# Mutating a nanobody against an acyl carrier protein

The target is an acyl carrier protein from Micromonospora: MSSRLVRLVADVLALPVDQVDAQTGPATTAAWVSLRHLQIVAAVEDTYGIAITPREIRAVRSVADLRELLARRGIEE

The starting nanobody, numbered sequentially along its chain: QLQLVESGGGLVQAGGSMRLSCAASRNFFVYEMGWHRQAPGKQRELVAKIRRGSTDYADSVKGRFTISRDNTKNTVYLQMNSLKVEDTAVYYCAADNLYSGQTYWGQGTQVTVSS

In silico complex, binder last:
Amino acid sequence: MSSRLVRLVADVLALPVDQVDAQTGPATTAAWVSLRHLQIVAAVEDTYGIAITPREIRAVRSVADLRELLARRGIEE
Amino acid sequence: QLQLVESGGGLVQAGGSMRLSCAASRNFFVYEMGWHRQAPGKQRELVAKIRRGSTDYADSVKGRFTISRDNTKNTVYLQMNSLKVEDTAVYYCAADNLYSGQTYWGQGTQVTVSS
């Protein structure tokens, strides 16, 4: 079963969940355009109850980066 | 964090029509959006809900009410036709985050249907 983070990202990107993994990001995924990047960030903030800084937003290049960002806040994905 | 603001309510005669709007402060891609209502002395009940074009309605409003959304405006609508006195209620917009289970509510808008 895919993690909640992976399912969330797949949902925003409108992709089958099996096409989203830790390496999925703006550079590797045509659907992950700048508008969807901001939408993913907003969905993560709401779902996990966190605030993501502008510097962190610019630094996210993959689902793995989102997972690491959550881990630094004590949220395991 | 997600804020919902309803508008469009008011007084309308039975048989009339009214459209409610719910403006969301963010996109609602990961939310199931809906309208609920609460008449005086009654429990709040689901009226209609929508996710990605899939809709569902309470039996009491089928054929008379239509839920829709405009993703470019982050807005959900409830078109209410053939209004009846029993439709009188406070109407609430709701957003259910499908990944957290959190529900957000607007403050409500009054609809009063007079005969």

All structures and outcomes here come from computation, and none has been measured in an experiment.

Trial 1. The binder takes three mutations: Arg26 to Leu in CDR1, Arg51 to Ser in CDR2 and Tyr99 to Ile in CDR3. The variant scores far below the starting design, which remains the template, the best design so far. In the template, Arg26 rests on target Ala42, Arg51 forms a salt bridge with target Asp11, and Tyr99 lies against target Arg4, Arg7, Leu8 and Asp11. The variant cannot be placed reliably, so losing the tyrosine's broad contact is only a plausible cause.

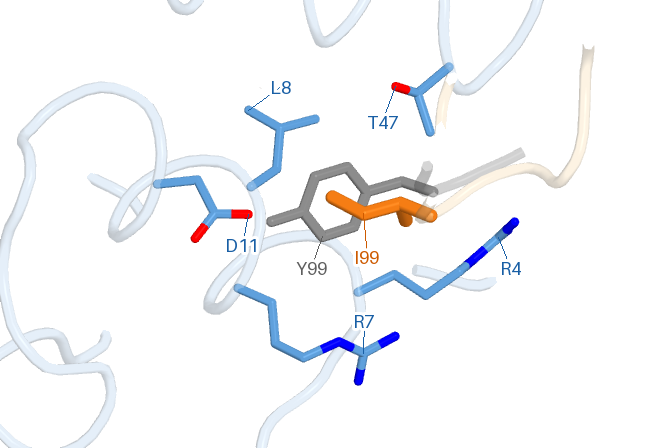
Binder Tyr99 to Ile, with the old side chain in gray, the new one in orange, and target Arg4, Arg7, Leu8, Asp11 and Thr47 in blue. The close-ups each come from a single predicted structure, whose polar contacts are dashed; a bond that most other predictions lack is treated as absent in the text.

Trial 2. Changing binder Arg26 to Lys and Arg51 to Lys is predicted to be harmless but no help, so the template stays. Lys51 keeps the positive charge and the salt bridge to target Asp11. Lys26 leaves target Ala42 and only grazes Asp46, while some packing elsewhere on target Arg36, Gln39 and Asp46 disappears at no apparent net cost.

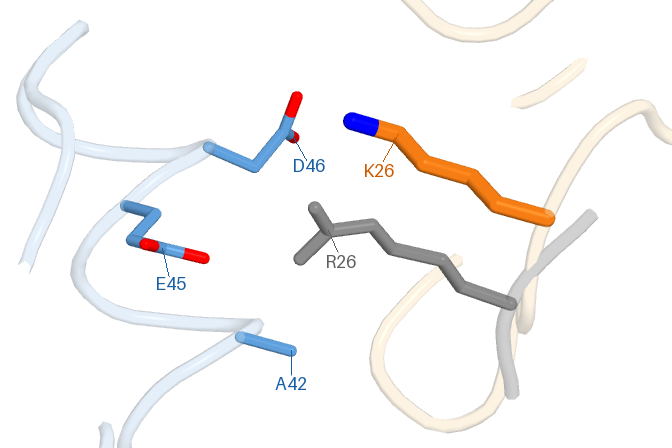
Binder Arg26 to Lys beside target Ala42, Glu45 and Asp46.

Trial 3. With binder Arg51 to Asn alone, the modelled interface improves, and this becomes the template. The salt bridge to target Asp11 goes, and Asn51 makes no lasting contact, although binder Arg52 still pairs with that aspartate. Binder Arg26 now lies against target Asp46, and binder Phe29 trades target Arg36 and Gln39 for Asp11 and Val12. A charge at position 51 seems dispensable, but the contacts do not clearly explain the gain.

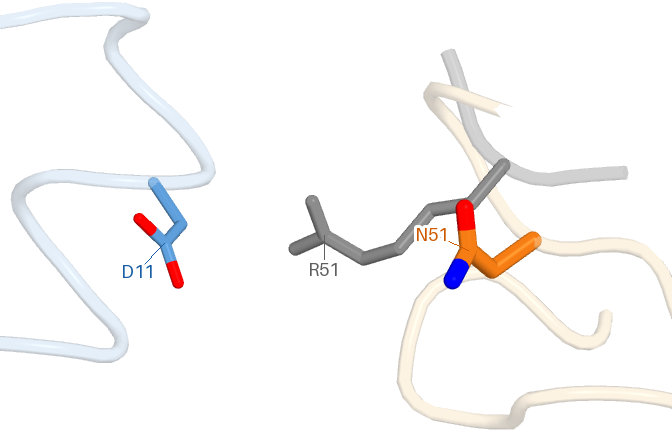
Binder Arg51 to Asn near target Asp11.

Trial 4. Phe29 to Asn and Tyr31 to Pro in the binder's CDR1 come with Arg52 to Phe in CDR2. Predicted affinity is much lower. The binder shifts: Asn29 reaches target Ala42 and Asp46, Pro31 makes no stable contact, and Val30 leaves target Ala43. Phe52 touches target Val12 but has no charge to replace the salt bridge to Asp11, which may account for part of the loss.

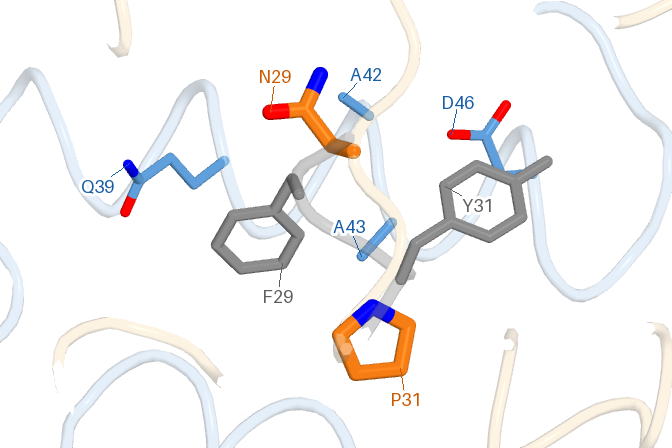
Binder Phe29 to Asn and Tyr31 to Pro near target Gln39, Ala42, Ala43 and Asp46, with the old binder overlaid on the new pose.

Trial 5. The binder mutations Phe29 to Ile, Tyr99 to Val and Ser100 to Glu are together predicted to be very harmful. No dependable binding arrangement emerges. Valine cannot reproduce the tyrosine's reach or its side-chain hydrogen bonding, and Glu100 puts a negative charge near target Asp46, so either could contribute.

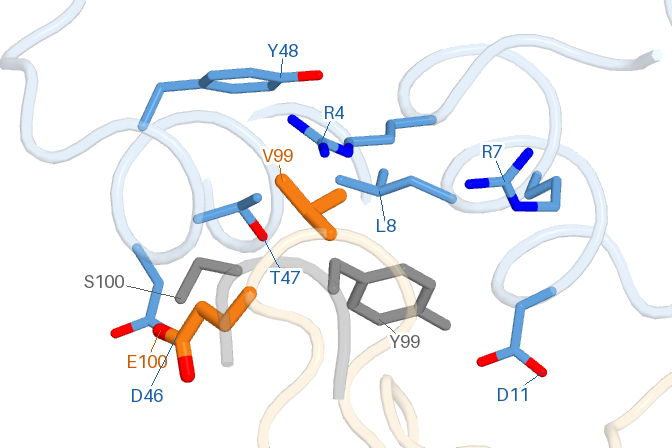
Binder Tyr99 to Val and Ser100 to Glu among target Arg4, Arg7, Leu8, Asp11, Asp46, Thr47 and Tyr48.

Trial 6. A binder carrying Arg26 to Lys, Phe29 to Leu and, in CDR3, Asn97 to Ala scores far below the template. Beforehand, Arg26 forms a salt bridge with target Asp46, and Asn97 lightly touches target Asp46 and Thr47. Alanine removes a polar group there, but the variant's position is too uncertain to show what fails.

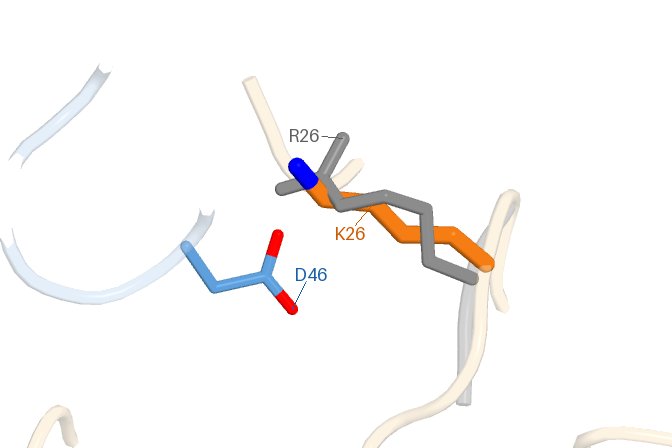
Binder Arg26 to Lys beside target Asp46, with the variant overlaid on the earlier design's pose.

Trial 7. Binder Arg26 to Lys is now combined with Phe29 to Ile and Asn97 to Gln. The modelled interface deteriorates sharply, leaving no trustworthy contacts to inspect. Glutamine keeps the amide but holds it one carbon farther out, which might fit poorly beside target Asp46 and Thr47.

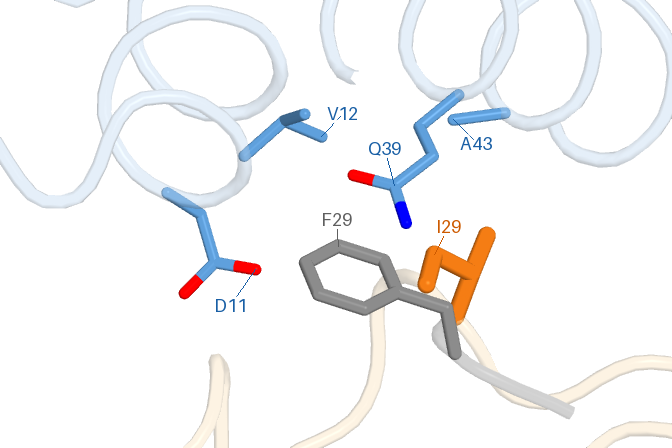
Binder Phe29 to Ile among target Asp11, Val12, Gln39 and Ala43.

Trial 8. Pairing binder Asn27 to Thr in CDR1 with Asn51 to Tyr gives much lower predicted affinity. Asn27 only brushes target Asp46, whereas Thr27 sits against target Gln39, and Tyr51 adds a hydrogen bond to target Asp11. More contacts appear elsewhere, including a salt bridge from binder Arg26 to target Glu45, so the contacts do not explain the drop.

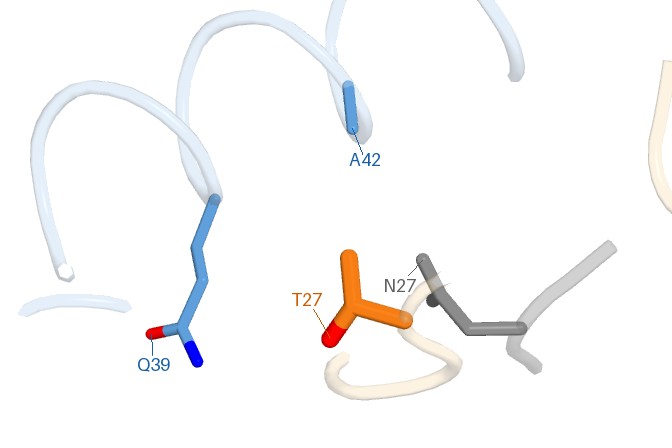
Binder Asn27 to Thr near target Gln39 and Ala42.

Trial 9. Two binder aromatics are exchanged, Phe29 to Tyr and Tyr99 to Phe, and the result scores far below the template. Phe99 still covers target Arg4, Leu8 and Asp11, but lacks the hydroxyl and loses the hydrogen bond to Asp11. Tyr29 keeps target Val12 while moving from Asp11 to Arg36 and Gln39. The missing hydrogen bond is a reasonable suspect, though this pair does not isolate it.

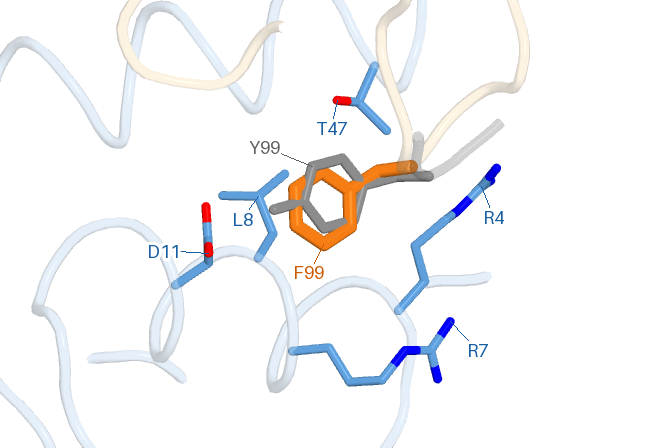
Binder Tyr99 to Phe among target Arg4, Arg7, Leu8, Asp11 and Thr47.

Trial 10. On its own, binder Phe29 to His is predicted to be harmful. Histidine gives up packing against target Asp11 and Val12 for hydrogen bonds to target Arg36 and Gln39. This suggests that nonpolar contact near Val12 is worth more here than polar bonds, which must compete with water.

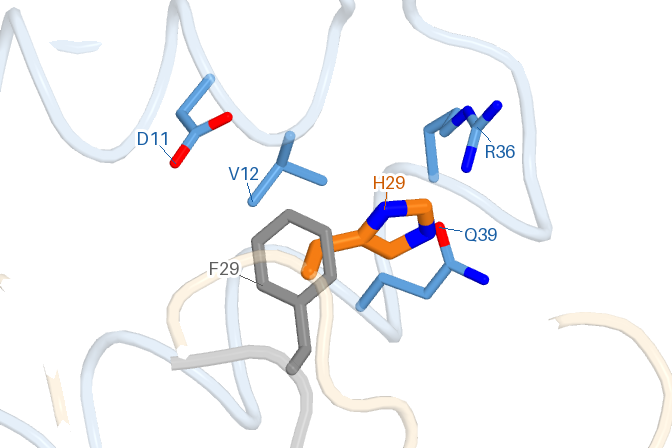
Binder Phe29 to His with target Asp11, Val12, Arg36 and Gln39.

Trial 11. The single mutation is Ser100 to Gln in the binder's CDR3, and predicted affinity is far lower. Serine just skims target Arg4 and Thr47, and the glutamine variant finds no convincing placement. There may be too little room for a longer side chain, which would also fit the result with Glu100 in trial 5.

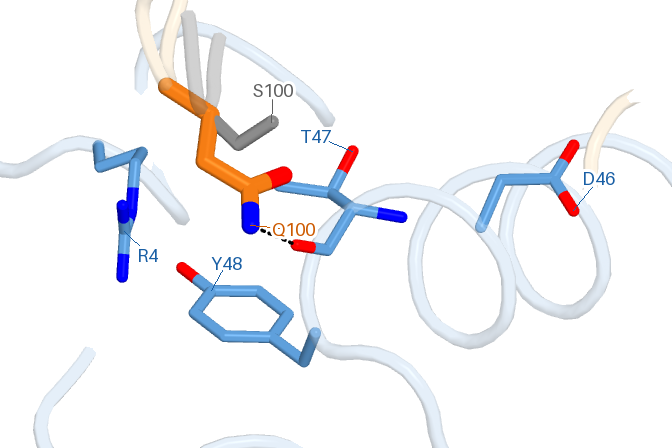
Binder Ser100 to Gln near target Arg4, Asp46, Thr47 and Tyr48.

Trial 12. The binder's CDR1 receives Phe29 to Ile, Val30 to Ile and Met33 to Val. The modelled interface improves, and all three enter the template. Ile29 keeps target Val12 and exchanges Asp11 for Gln39, Ile30 stays on target Ala43, and position 33 still has no regular partner. Binder Tyr31 and Asn97 gain hydrogen bonds to target Asp46 as binder Arg26 lets go of it, and the backbone of binder Tyr99 bonds to target Arg4. The branched side chains may seat the loops better, though none can be credited alone. Ile29, also present in trials 5 and 7, is evidently acceptable in this company.

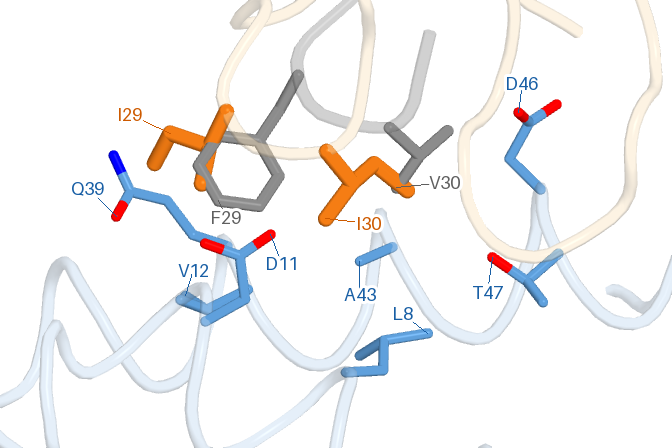
Binder Val30 to Ile and Phe29 to Ile facing target residues including Val12, Gln39, Ala43 and Asp46.

Trial 13. In the binder's CDR2, Asn51 to Tyr, Arg52 to Gln and Ser54 to Asp are predicted to be strongly harmful as a set. Tyr51 and Gln52 both hydrogen-bond to target Asp11, but the Arg52 salt bridge is gone. Position 54 stays clear of the target before and after. Making this loop more negative probably suits the nearby aspartate poorly.

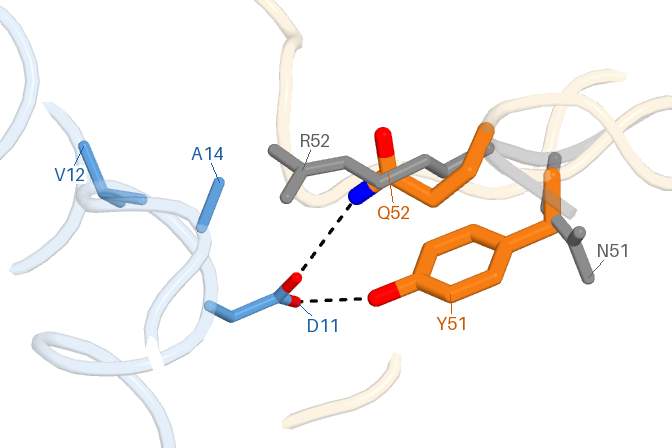
Binder Arg52 to Gln and Asn51 to Tyr beside target Asp11, Val12 and Ala14.

Trial 14. With binder Arg26 to Gly in CDR1 and Leu98 to Lys in CDR3, the design scores above the template and replaces it. Gly26 gives up the arginine's packing and hydrogen bond at target Ala42. Leu98 has no consistent contact, whereas Lys98 forms a salt bridge with target Asp11 alongside binder Arg52. That new charge pair is a likely source of the gain, although the glycine may also contribute.

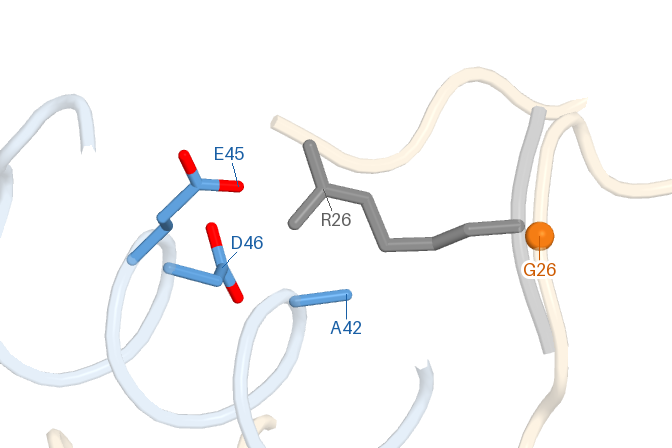
Binder Arg26 to Gly near target Ala42, Glu45 and Asp46.

Trial 15. After binder Ile29 to Leu and Asn97 to His, the modelled interface deteriorates greatly. Leu29 holds on to target Gln39 but loses Val12, and His97 bonds to target Thr47 but no longer to Asp46. Binder Ser100 also leaves target Thr47, and binder Tyr104 leaves target Asp46, as though the bulkier histidine unsettles its CDR3 neighbours.

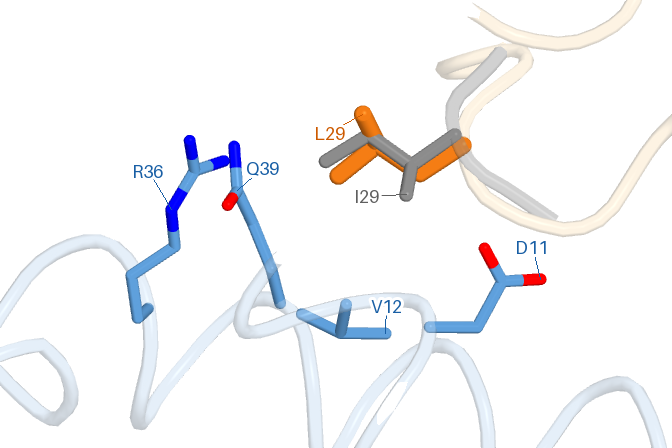
Binder Ile29 to Leu among target Asp11, Val12, Arg36 and Gln39.

Trial 16. Binder Arg52 to His plus Asn97 to Leu scores far below the template. The complex cannot be modelled with confidence, so any explanation rests on the old contacts. Histidine is shorter than arginine and mostly neutral, a poor substitute opposite target Asp11, and a leucine side chain cannot hydrogen-bond to target Asp46 or Thr47.

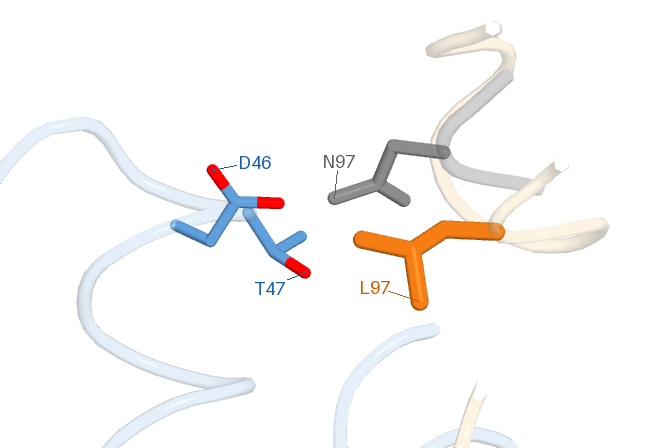
Binder Asn97 to Leu beside target Asp46 and Thr47.

Trial 17. The binder mutations are Ile30 to Phe, Arg52 to Gly and Lys98 to Leu. Predicted affinity is much lower, and the way the variant sits is unresolved. Both side chains that form salt bridges with target Asp11 are removed, and phenylalanine may be too large for the space against target Ala43.

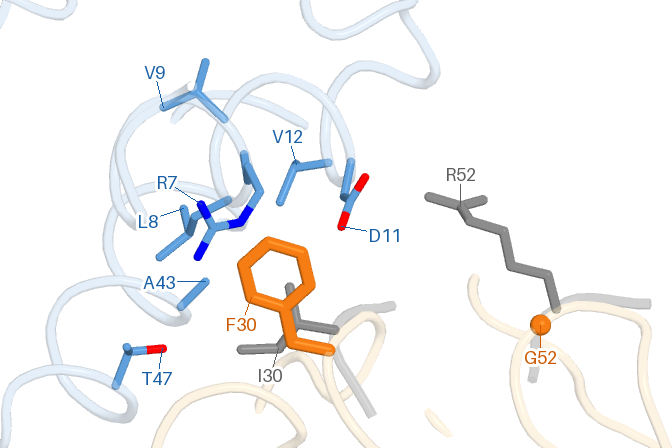
Binder Ile30 to Phe and Arg52 to Gly with target residues including Leu8, Asp11, Val12 and Ala43.

Trial 18. Combining binder Asn27 to Ala, Asn97 to Ile and Tyr99 to Ile is predicted to be very harmful. In the template, Asn27 touches target Gln39, Asn97 bonds to target Asp46 and Thr47, and Tyr99 bonds to target Asp11. No reliable complex results, plausibly because nonpolar side chains cannot supply those hydrogen bonds.

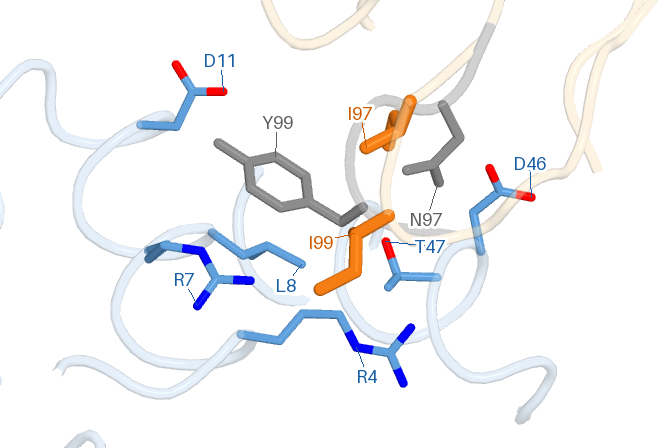
Binder Tyr99 to Ile and Asn97 to Ile near target Arg4, Arg7, Leu8, Asp11, Asp46 and Thr47, with the variant overlaid on the earlier design's pose.

The best design comes from trial 14. It scores far above the start, has a confidently modelled interface, and carries Arg26 to Gly, Phe29 to Ile, Val30 to Ile, Met33 to Val, Arg51 to Asn and Leu98 to Lys.

Its sequence is: QLQLVESGGGLVQAGGSMRLSCAASGNFIIYEVGWHRQAPGKQRELVAKINRGSTDYADSVKGRFTISRDNTKNTVYLQMNSLKVEDTAVYYCAADNKYSGQTYWGQGTQVTVSS

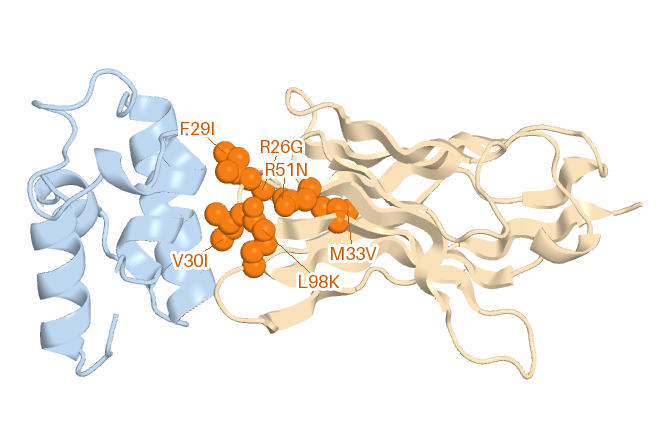
The whole final complex, with the target in pale blue, the binder in pale orange and side chains that differ from the start as orange spheres.

On this helical surface, the predictions favor a binder that engages two target aspartates. Target Asp11 takes positive charges from binder Arg52 and Lys98 and a hydrogen bond from binder Tyr99, which also covers target Arg4, Arg7 and Leu8. Target Asp46 takes neutral hydrogen-bond donors, binder Tyr31, Asn97 and Tyr104, with Asn97 also reaching target Thr47. Between these sites, branched nonpolar side chains at binder positions 29 and 30 suit target Val12 and Ala43. A small serine fits binder position 100, while positions 26 and 51 need no target contact.

The predictions argue against histidine at binder position 29 and a long side chain at 100. They also disfavor every variant that replaces binder Arg52, Asn97 or Tyr99, or puts tyrosine at 51, although those mutations always come with others. They favor keeping the charged and polar partners of the two aspartates over simply adding contacts.